# Lysozyme minibinder: a review of variants

The target is lysozyme.

Target sequence: MQTSDNGVNLIKRFEGLRLQAYQDAVGVWTIGYGHTGPEVHAGLCVSDEQAEQLLRQDLSRFEQGVASLVKVALNQNQFDALISFSYNLGLGNLQSSTLLRLLNQGDYQGAAGQFPLWDKAGGKTEPGLQKRRQAEQALFGTPSAAAA

Starting binder sequence: SKEELEKEFKEIIEFIKENGLLPSDYYRELRFIYRQIENMEDEKGFLEIKDLQKNFLEYLKEIVRKQQ

Computed backbone of the complex, before any changes:
Amino acid sequence: MQTSDNGVNLIKRFEGLRLQAYQDAVGVWTIGYGHTGPEVHAGLCVSDEQAEQLLRQDLSRFEQGVASLVKVALNQNQFDALISFSYNLGLGNLQSSTLLRLLNQGDYQGAAGQFPLWDKAGGKTEPGLQKRRQAEQALFGTPSAAAA
Amino acid sequence: SKEELEKEFKEIIEFIKENGLLPSDYYRELRFIYRQIENMEDEKGFLEIKDLQKNFLEYLKEIVRKQQ
């Protein structure tokens, strides 16, 4: 399964866009919607279209990771929400989460309820993360048109 | 303490490099953890960040094992 345009747009909404390479807080050269790699260095620039292409390429690892970790059926909206969650927090956090445990037990409602719990920075609710988790929870709970 | 968390954070980065992995491949996990450490205000935050780092390190070890 691949991330739909809805999922990509959700990620773009919350990741922000940088068209010129910069070093993040951990010293990693970064560009676009959080893209990293050995080709990213001082002076690299990309267009809006190139940044989206890099994002879609970067999502492949997360698509494979989510597909490997989730042992139950997902509709497109549920998949997209998990991709956004994992892109923000990393696959390691998904792997260890109560969200994933509940989901793999077939408890989709319980899994949906876990998204808001990942809204902390240093033990305190962070408004940007809170908004992102709420949007991901809402997407996860939205019926897929393909279900018709 | 924050200093303890920062030391563990650096050890995770060294583990990535020493095992032939690229820190750029784990940017999101590293960025998330770093922001947690910067914003830590209490013991609950400290304990949550320690668990976060432990879980991430276990994830990295699993990746390294699969490459062997």
């Amino acid at each position: 399964m691949q991330t739909s345009d809805n999922g990509v747009n959700l990620i773009k909404r919350f990741e922000g866009l940088r068209l010129q390479a910069y070093q993040d807080a951990v010293g990693v050269w970064t560009i676009g919607y959080g893209h990293t790699g050995p080709e990213v260095h001082a002076g690299l620039c990309v267009s809006d279209e190139q940044a989206e292409q890099l994002l879609r390429q970067d999502l492949s690892r997360f698509e494979q990771g989510v597909a490997s970790l989730v042992k139950v059926a997902l509709n497109q909206n549920q998949f997209d929400a998990l991709i956004s969650f994992s892109y923000n927090l990393g696959l390691g956090n998904l792997q260890s989460s109560t969200l994933l445990r509940l989901l793999n037990q077939g408890d989709y409602q319980g899994a949906a309820g876990q998204f808001p719990l990942w809204d902390k920075a240093g033990g305190k609710t962070e408004p940007g993360l809170q908004k992102r988790r709420q949007a991901e929870q809402a997407l996860f709970g939205t019926p897929s048109a393909a279900a018709a | 303490s924050k200093e303890e968390l920062e030391k563990e954070f650096k050890e995770i980065i060294e583990f990535i490099k020493e095992n032939g992995l690229l820190p750029s491949d784990y940017y999101r996990e590293l960025r998330f953890i770093y922001r947690q450490i910067e914003n830590m205000e209490d013991e609950k935050g400290f304990l949550e960040i320690k668990d976060l780092q432990k879980n991430f390190l276990e994830y990295l070890k699993e990746i390294v094992r699969k490459q062997q």

Nothing here has been tested at the bench; all structures and effects on binding are computed predictions.

## 1. Tyr27Lys and Lys66Ala

In the starting design, the first running best, Tyr27 of helix 2 rests against target Asp24, Val28 and Thr36, while Lys66 of helix 3 has no lasting contact. The variant should bind about as well as the running best and is not kept. Lys27 hydrogen-bonds to target Thr36, which may compensate for the lost ring packing.

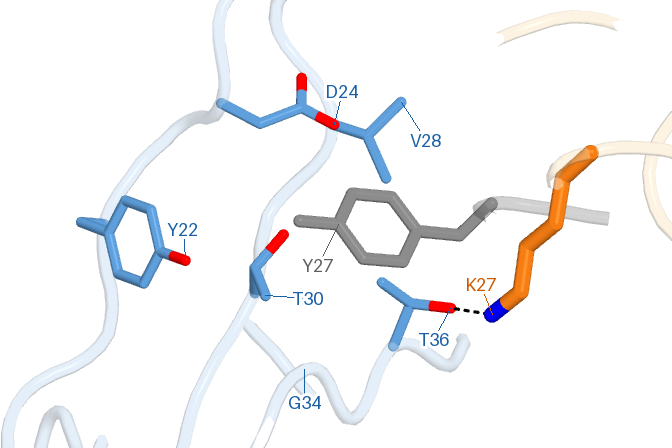
Tyr27Lys, with the old side chain in gray, the new one in orange, and target residues including Asp24, Val28 and Thr36 in blue. Here and below, any dashes link polar atoms that lie close in one sampled model; the discussion ignores those that don't recur across predictions.

## 2. Asp25Asn, Glu41Phe and Asp42Glu

Binder Asp25, in helix 2, grazes target Arg61. In the following loop, Glu41 lies against target Lys124 and Asp42 brushes target Gly122. Here the replacements sharply lower predicted binding. No reliable complex emerges, so contacts cannot explain the loss, though removing acidic groups near two basic target residues may contribute.

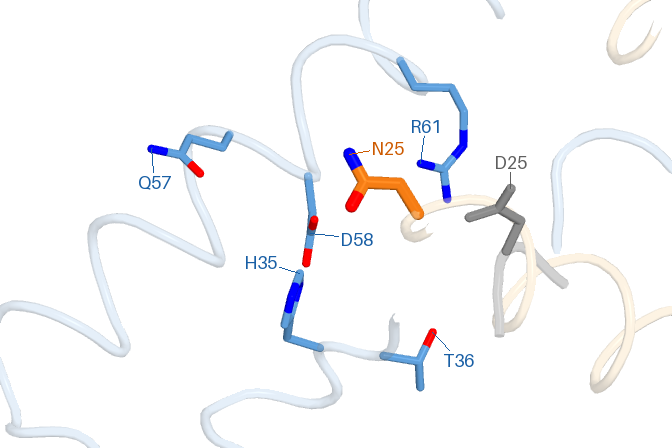
Asp25Asn near target Thr36, Asp58 and Arg61.

## 3. Glu29Phe

Binder Glu29, in helix 2, sits against target Gly90 and hydrogen-bonds to the backbone of target Leu91. For the binder carrying Glu29Phe, modelled association is on par with the running best, and glutamate stays. The ring settles on target Gly92 and Asn93, while binder Arg28 trades packing against target Phe62 for a salt bridge to target Glu15. Gains and losses appear to cancel.

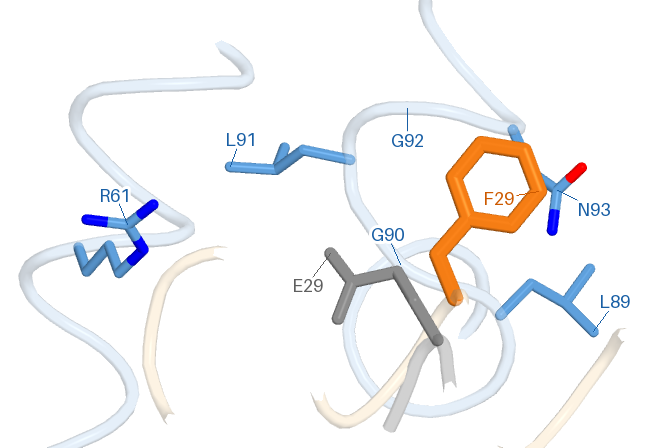
Glu29Phe beside target Gly90, Leu91, Gly92 and Asn93.

## 4. Phe32Met, Gln36Leu and Tyr59His

In helix 2, Phe32 contacts target Leu89, and Gln36 touches target Ala121 while hydrogen-bonding to the backbone of the flanking Lys120 and Gly122. Tyr59, in helix 3, covers target Leu91, Gly92 and Gln95. Predicted affinity following these replacements decreases greatly, and the binder cannot be placed with confidence. Leucine cannot make glutamine's side-chain hydrogen bonds, a plausible cost, but either ring replacement could also be responsible.

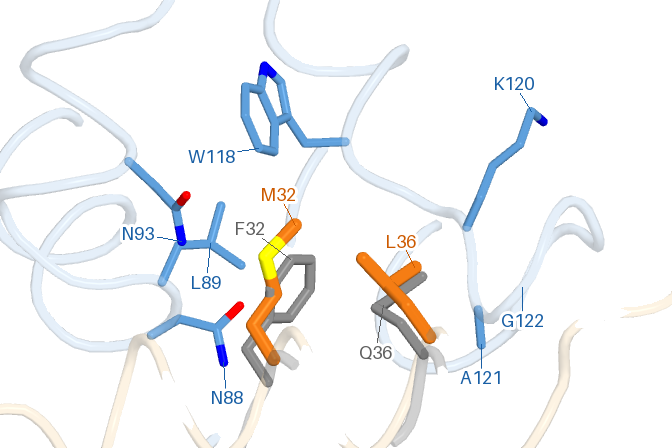
Phe32Met and Gln36Leu with target Leu89, Trp118 and Lys120 through Gly122.

## 5. Tyr27Lys and Met40Leu

Binder Tyr27 contacts target Asp24, Val28 and Thr36, and Met40, in the loop, just reaches target Gly122. The variant should bind more tightly than the running best, and both replacements carry forward.

Lys27 lies along target Thr36 and takes over a hydrogen bond from binder Arg28 to the backbone of target Gly34. Leu40 remains peripheral, but its neighbor Glu41 gains a backbone-to-backbone hydrogen bond with target Gly122. A better-seated loop may explain the difference from variant 1, although Met40Leu is not tested alone.

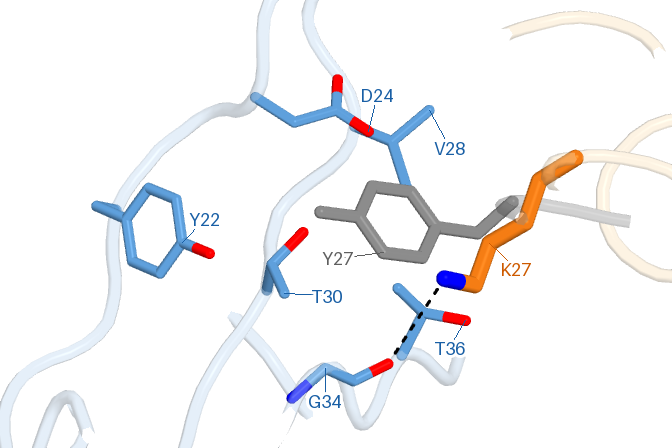
Tyr27Lys with target Val28, Gly34 and Thr36.

## 6. Arg35Met

Binder Arg35, in helix 2, makes only glancing contact with target Ala121. Here Arg35Met raises predicted binding and joins the running best. Methionine packs against that alanine, whose methyl group probably suits a flexible, nonpolar partner better than a charged one.

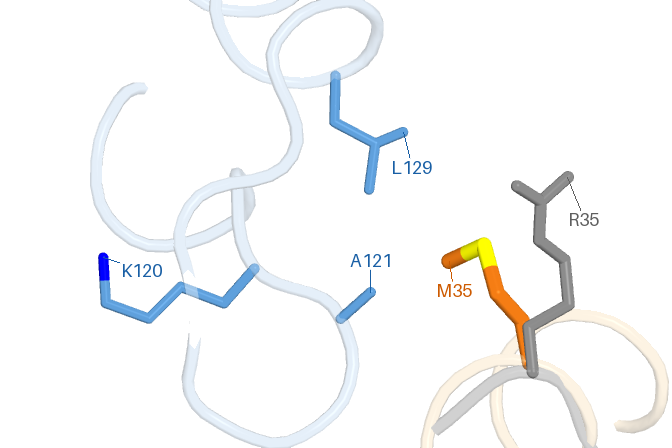
Arg35Met near target Lys120, Ala121 and Leu129.

## 7. Asn39Val

Binder Asn39, at the end of helix 2, also rests on target Ala121. For the binder carrying Asn39Val, computed association is strongly disfavored relative to the running best. Valine keeps that contact, but binder Glu41 loses its backbone bond to target Gly122 and gains a salt bridge to target Lys124. The branched side chain may disturb the turn from helix into loop, where asparagine allows more backbone shapes.

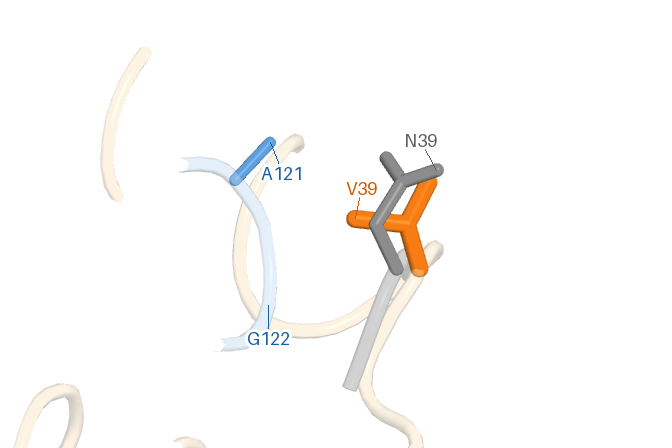
Asn39Val beside target Ala121 and Gly122.

## 8. Arg28Lys

Binder Arg28, in helix 2, nestles against target Phe62, Tyr87 and Gly90, hydrogen-bonding to both the backbone and side chain of that tyrosine. It also lies near the like charge of target Arg61. Expected affinity following Arg28Lys decreases steeply. Lysine keeps the packing and backbone bond and avoids the close like charge, but loses the bond to the tyrosine side chain. Arginine's broad guanidinium group, able to bond in several directions, seems worth the repulsion.

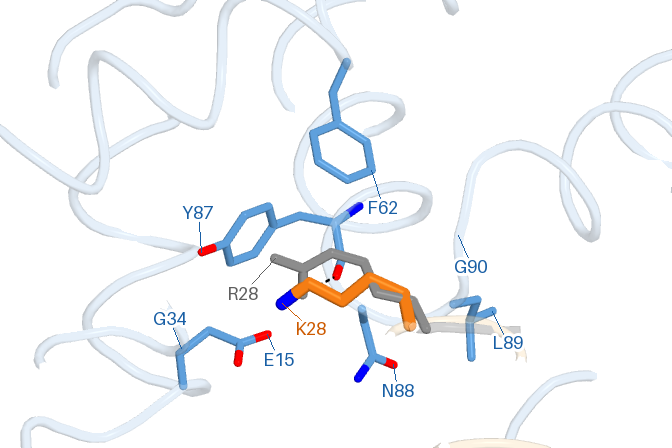
Arg28Lys among target Phe62, Tyr87 and Gly90.

## 9. Glu29Phe and Asn39Ser

Binder Glu29 now hydrogen-bonds to the backbone of target Leu91 and Gly92, and binder Asn39 touches target Ala121. The variant should bind far less tightly than the running best. Phe29 again meets target Gly92 and Asn93, and Ser39 keeps the alanine contact, but binder Arg28 loses its packing against target Phe62 and Gly90. Variants 3 and 7 cast suspicion on Asn39Ser, though phenylalanine could be more costly in this background.

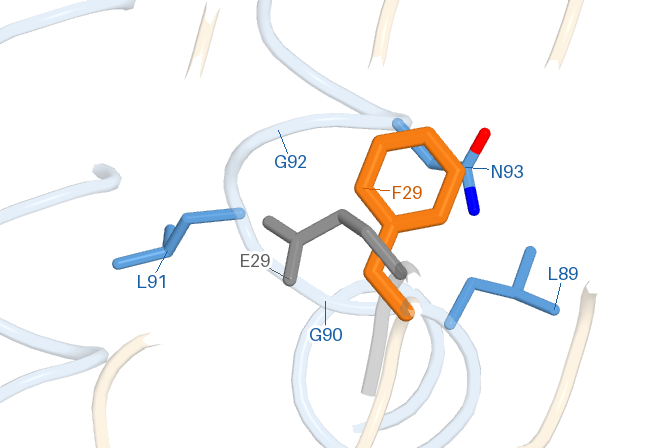
Glu29Phe alongside target Leu89 through Asn93.

## 10. Arg28Trp, Glu41Leu and Asn55Ser

Binder Arg28 engages target Tyr87, and binder Glu41 contacts target Gly122 and Lys124. Asn55, in helix 3, hydrogen-bonds through its backbone to target Ser96. Here the replacements lower computed binding by a wide margin, leaving no trustworthy bound arrangement. Bulky tryptophan probably cannot reproduce arginine's hydrogen bonds, but the three effects are not separated.

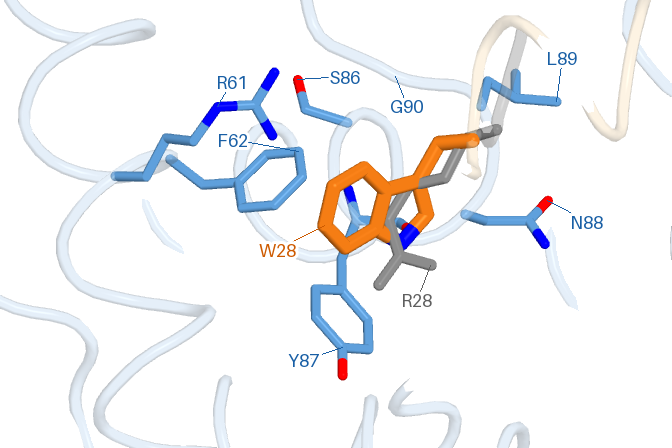
Arg28Trp with target Arg61, Phe62 and Tyr87.

## 11. Leu40Gln and Tyr59Gln

Binder Leu40 skims target Gly122, while the ring of binder Tyr59 lies over target Gly92 and Gln95. With both glutamines, predicted association is heavily disfavored. Gln59 touches target Gly92 and bonds to its backbone but loses target Gln95. Gln40 stays marginal, and binder Glu41 again exchanges its backbone bond for the salt bridge to target Lys124. Lost ring packing, a shifted loop or both may be the cause.

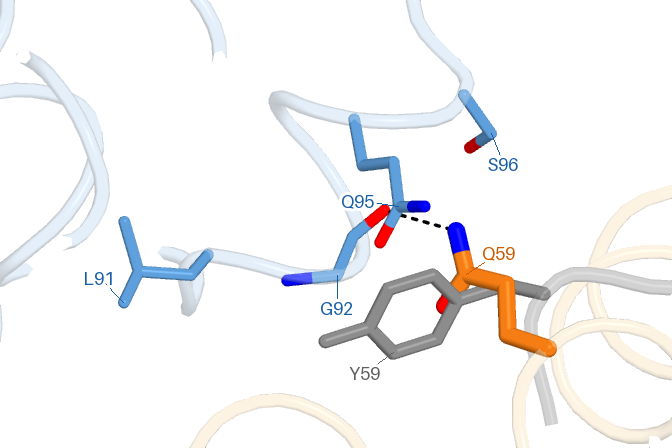
Tyr59Gln near target Gly92 and Gln95.

## 12. Arg28Val and Glu48Lys

Binder Arg28 reaches target Phe62, Tyr87 and Gly90, whereas Glu48, in helix 3, only brushes target Lys120 and Gly123. Modelled affinity following these replacements decreases markedly, and the binder's placement becomes uncertain. Valine is presumably too short and nonpolar to stand in for arginine, and reversing a charge near target Lys120 may add repulsion.

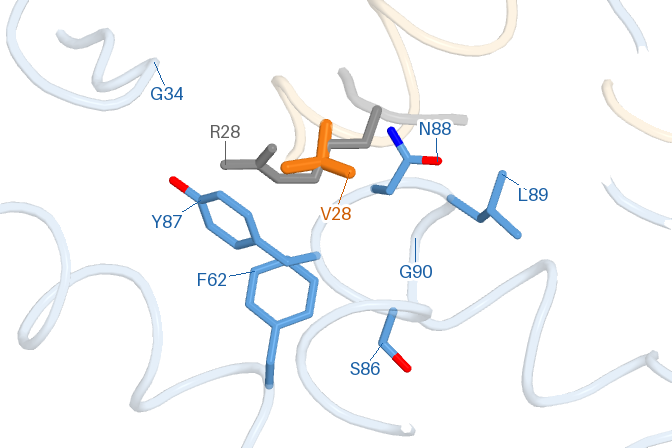
Arg28Val near target Phe62, Tyr87 and Gly90.

## 13. Arg28Met, Arg31Lys and Tyr59Phe

Binder Arg28 bonds to target Tyr87, Arg31 of helix 2 grazes target Asp24, and binder Tyr59 covers target Gly92 and Gln95. The variant should bind much less tightly than the running best. Met28 touches target Tyr87 without hydrogen bonds, Lys31 scarcely reaches target Glu15, and Phe59 rests on target Leu91 and Gly92. Losing arginine's bonds is a likely contributor, given variant 8, though the other replacements may share the cost.

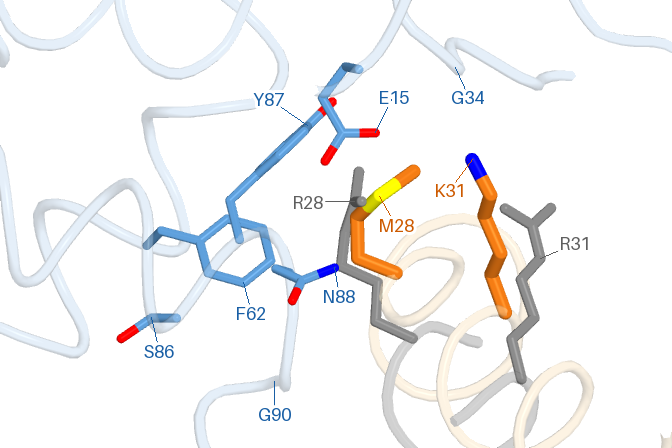
Arg28Met and Arg31Lys with target Glu15, Phe62 and Tyr87.

## 14. Gln36Asp and Leu52Ala

Binder Gln36 bonds to the backbone of target Lys120 and Gly122 and touches target Ala121. Leu52, in helix 3, leans on target Trp118. Here the pair lowers predicted binding. Asp36 bonds to the backbone of target Gly122 and Gly123, and Ala52 has no stable contact. Binder Phe32 also parts from target Trp118, and binder Asn39 from target Ala121. Shorter side chains seem to shift the hydrogen bonds and uncover the tryptophan, and either could matter.

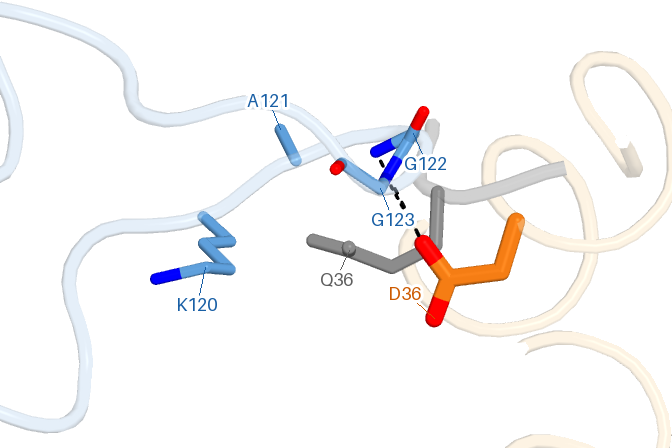
Gln36Asp beside target Lys120 through Gly123.

## 15. Pro23Ile and Glu41Val

Binder Pro23, early in helix 2, has no persistent target contact. Binder Glu41 lies against target Lys124 and shares a backbone bond with target Gly122. For the binder carrying both replacements, predicted association is favored over the running best, and both are kept. Val41 preserves that bond and packs against target Gly123, while Ile23 lightly touches target Val28. Closer loop packing or a changed helix start could underlie the gain.

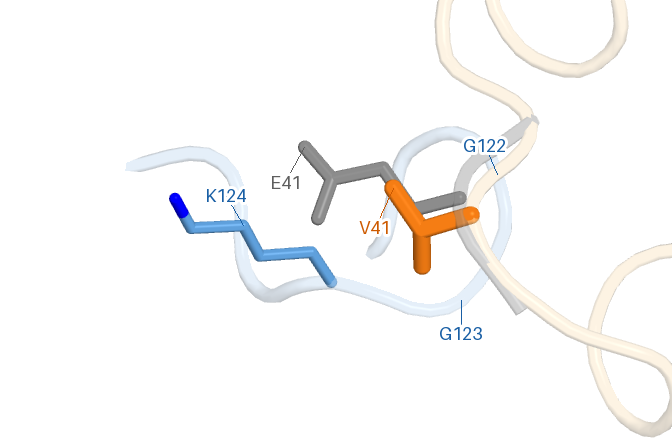
Glu41Val with target Gly122, Gly123 and Lys124.

## 16. Tyr34Lys, Asp51Glu and Glu58Asn

Binder Tyr34, in helix 2, rests on target Ala25 and Val26, while Asp51 and Glu58 of helix 3 make no sustained contact. Computed affinity following these replacements increases, and all three carry forward. Lys34 lies against target Ala25 and hydrogen-bonds to its backbone, while Glu51 and Asn58 stay off the interface. The new bond is a plausible reason, but indirect effects from helix 3 cannot be excluded.

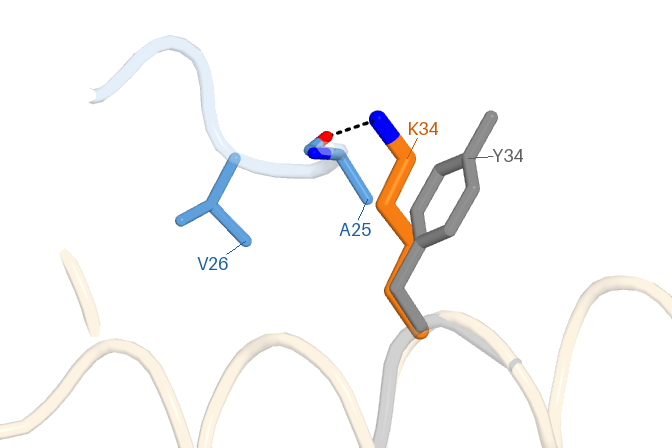
Tyr34Lys beside target Ala25 and Val26.

## The best design and what the target wants

Variant 16 is the overall best, with a confidently modelled interface and far better predicted binding than the start. It carries Pro23Ile, Tyr27Lys, Tyr34Lys, Arg35Met, Met40Leu, Glu41Val, Asp51Glu and Glu58Asn.

Final binder sequence: SKEELEKEFKEIIEFIKENGLLISDYKRELRFIKMQIENLVDEKGFLEIKELQKNFLNYLKEIVRKQQ

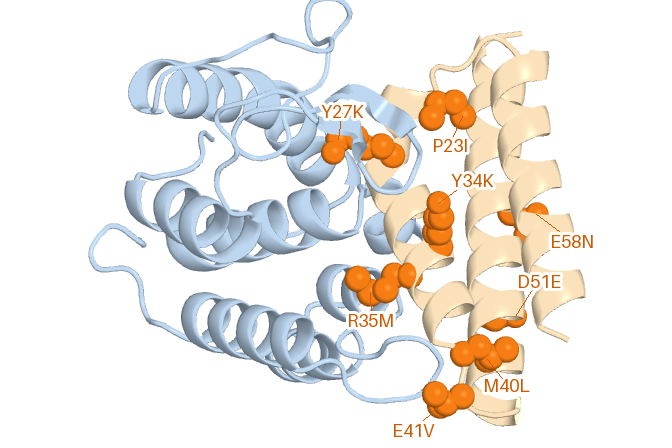
The whole final complex, with the target in pale blue, the binder in pale orange, and side chains that differ from the start as orange spheres.

The predictions favor an interface carried by binder helix 2. Its polar anchors are Arg28, bonded to target Tyr87, and Gln36, bonded to the backbone of target Lys120 and Gly122. Nonpolar packing comes from binder Met35 on target Ala121, the only gain traced to a single replacement, and binder Phe32 on target Leu89 and Trp118. Lysine suits binder positions 27 and 34, where it ends in a salt bridge to target Asp24 and a backbone bond to target Ala25, respectively. Binder position 29 accepts glutamate or, in the starting background, phenylalanine.

Further along the binder, the favored designs keep Asn39, followed by Leu40 and Val41 in a loop whose backbone bonds to target Gly122. They also retain Leu52 and Tyr59 on helix 3. Support for these loop and helix 3 residues, as for Phe32, Gln36 and the lysines, comes only from combined replacements.

The predictions argue against replacing binder Arg28, even with lysine, against valine and possibly serine at position 39, and against shortening Gln36 and Leu52 together. They also disfavor variants that exchange the loop's backbone bond to target Gly122 for a salt bridge to target Lys124.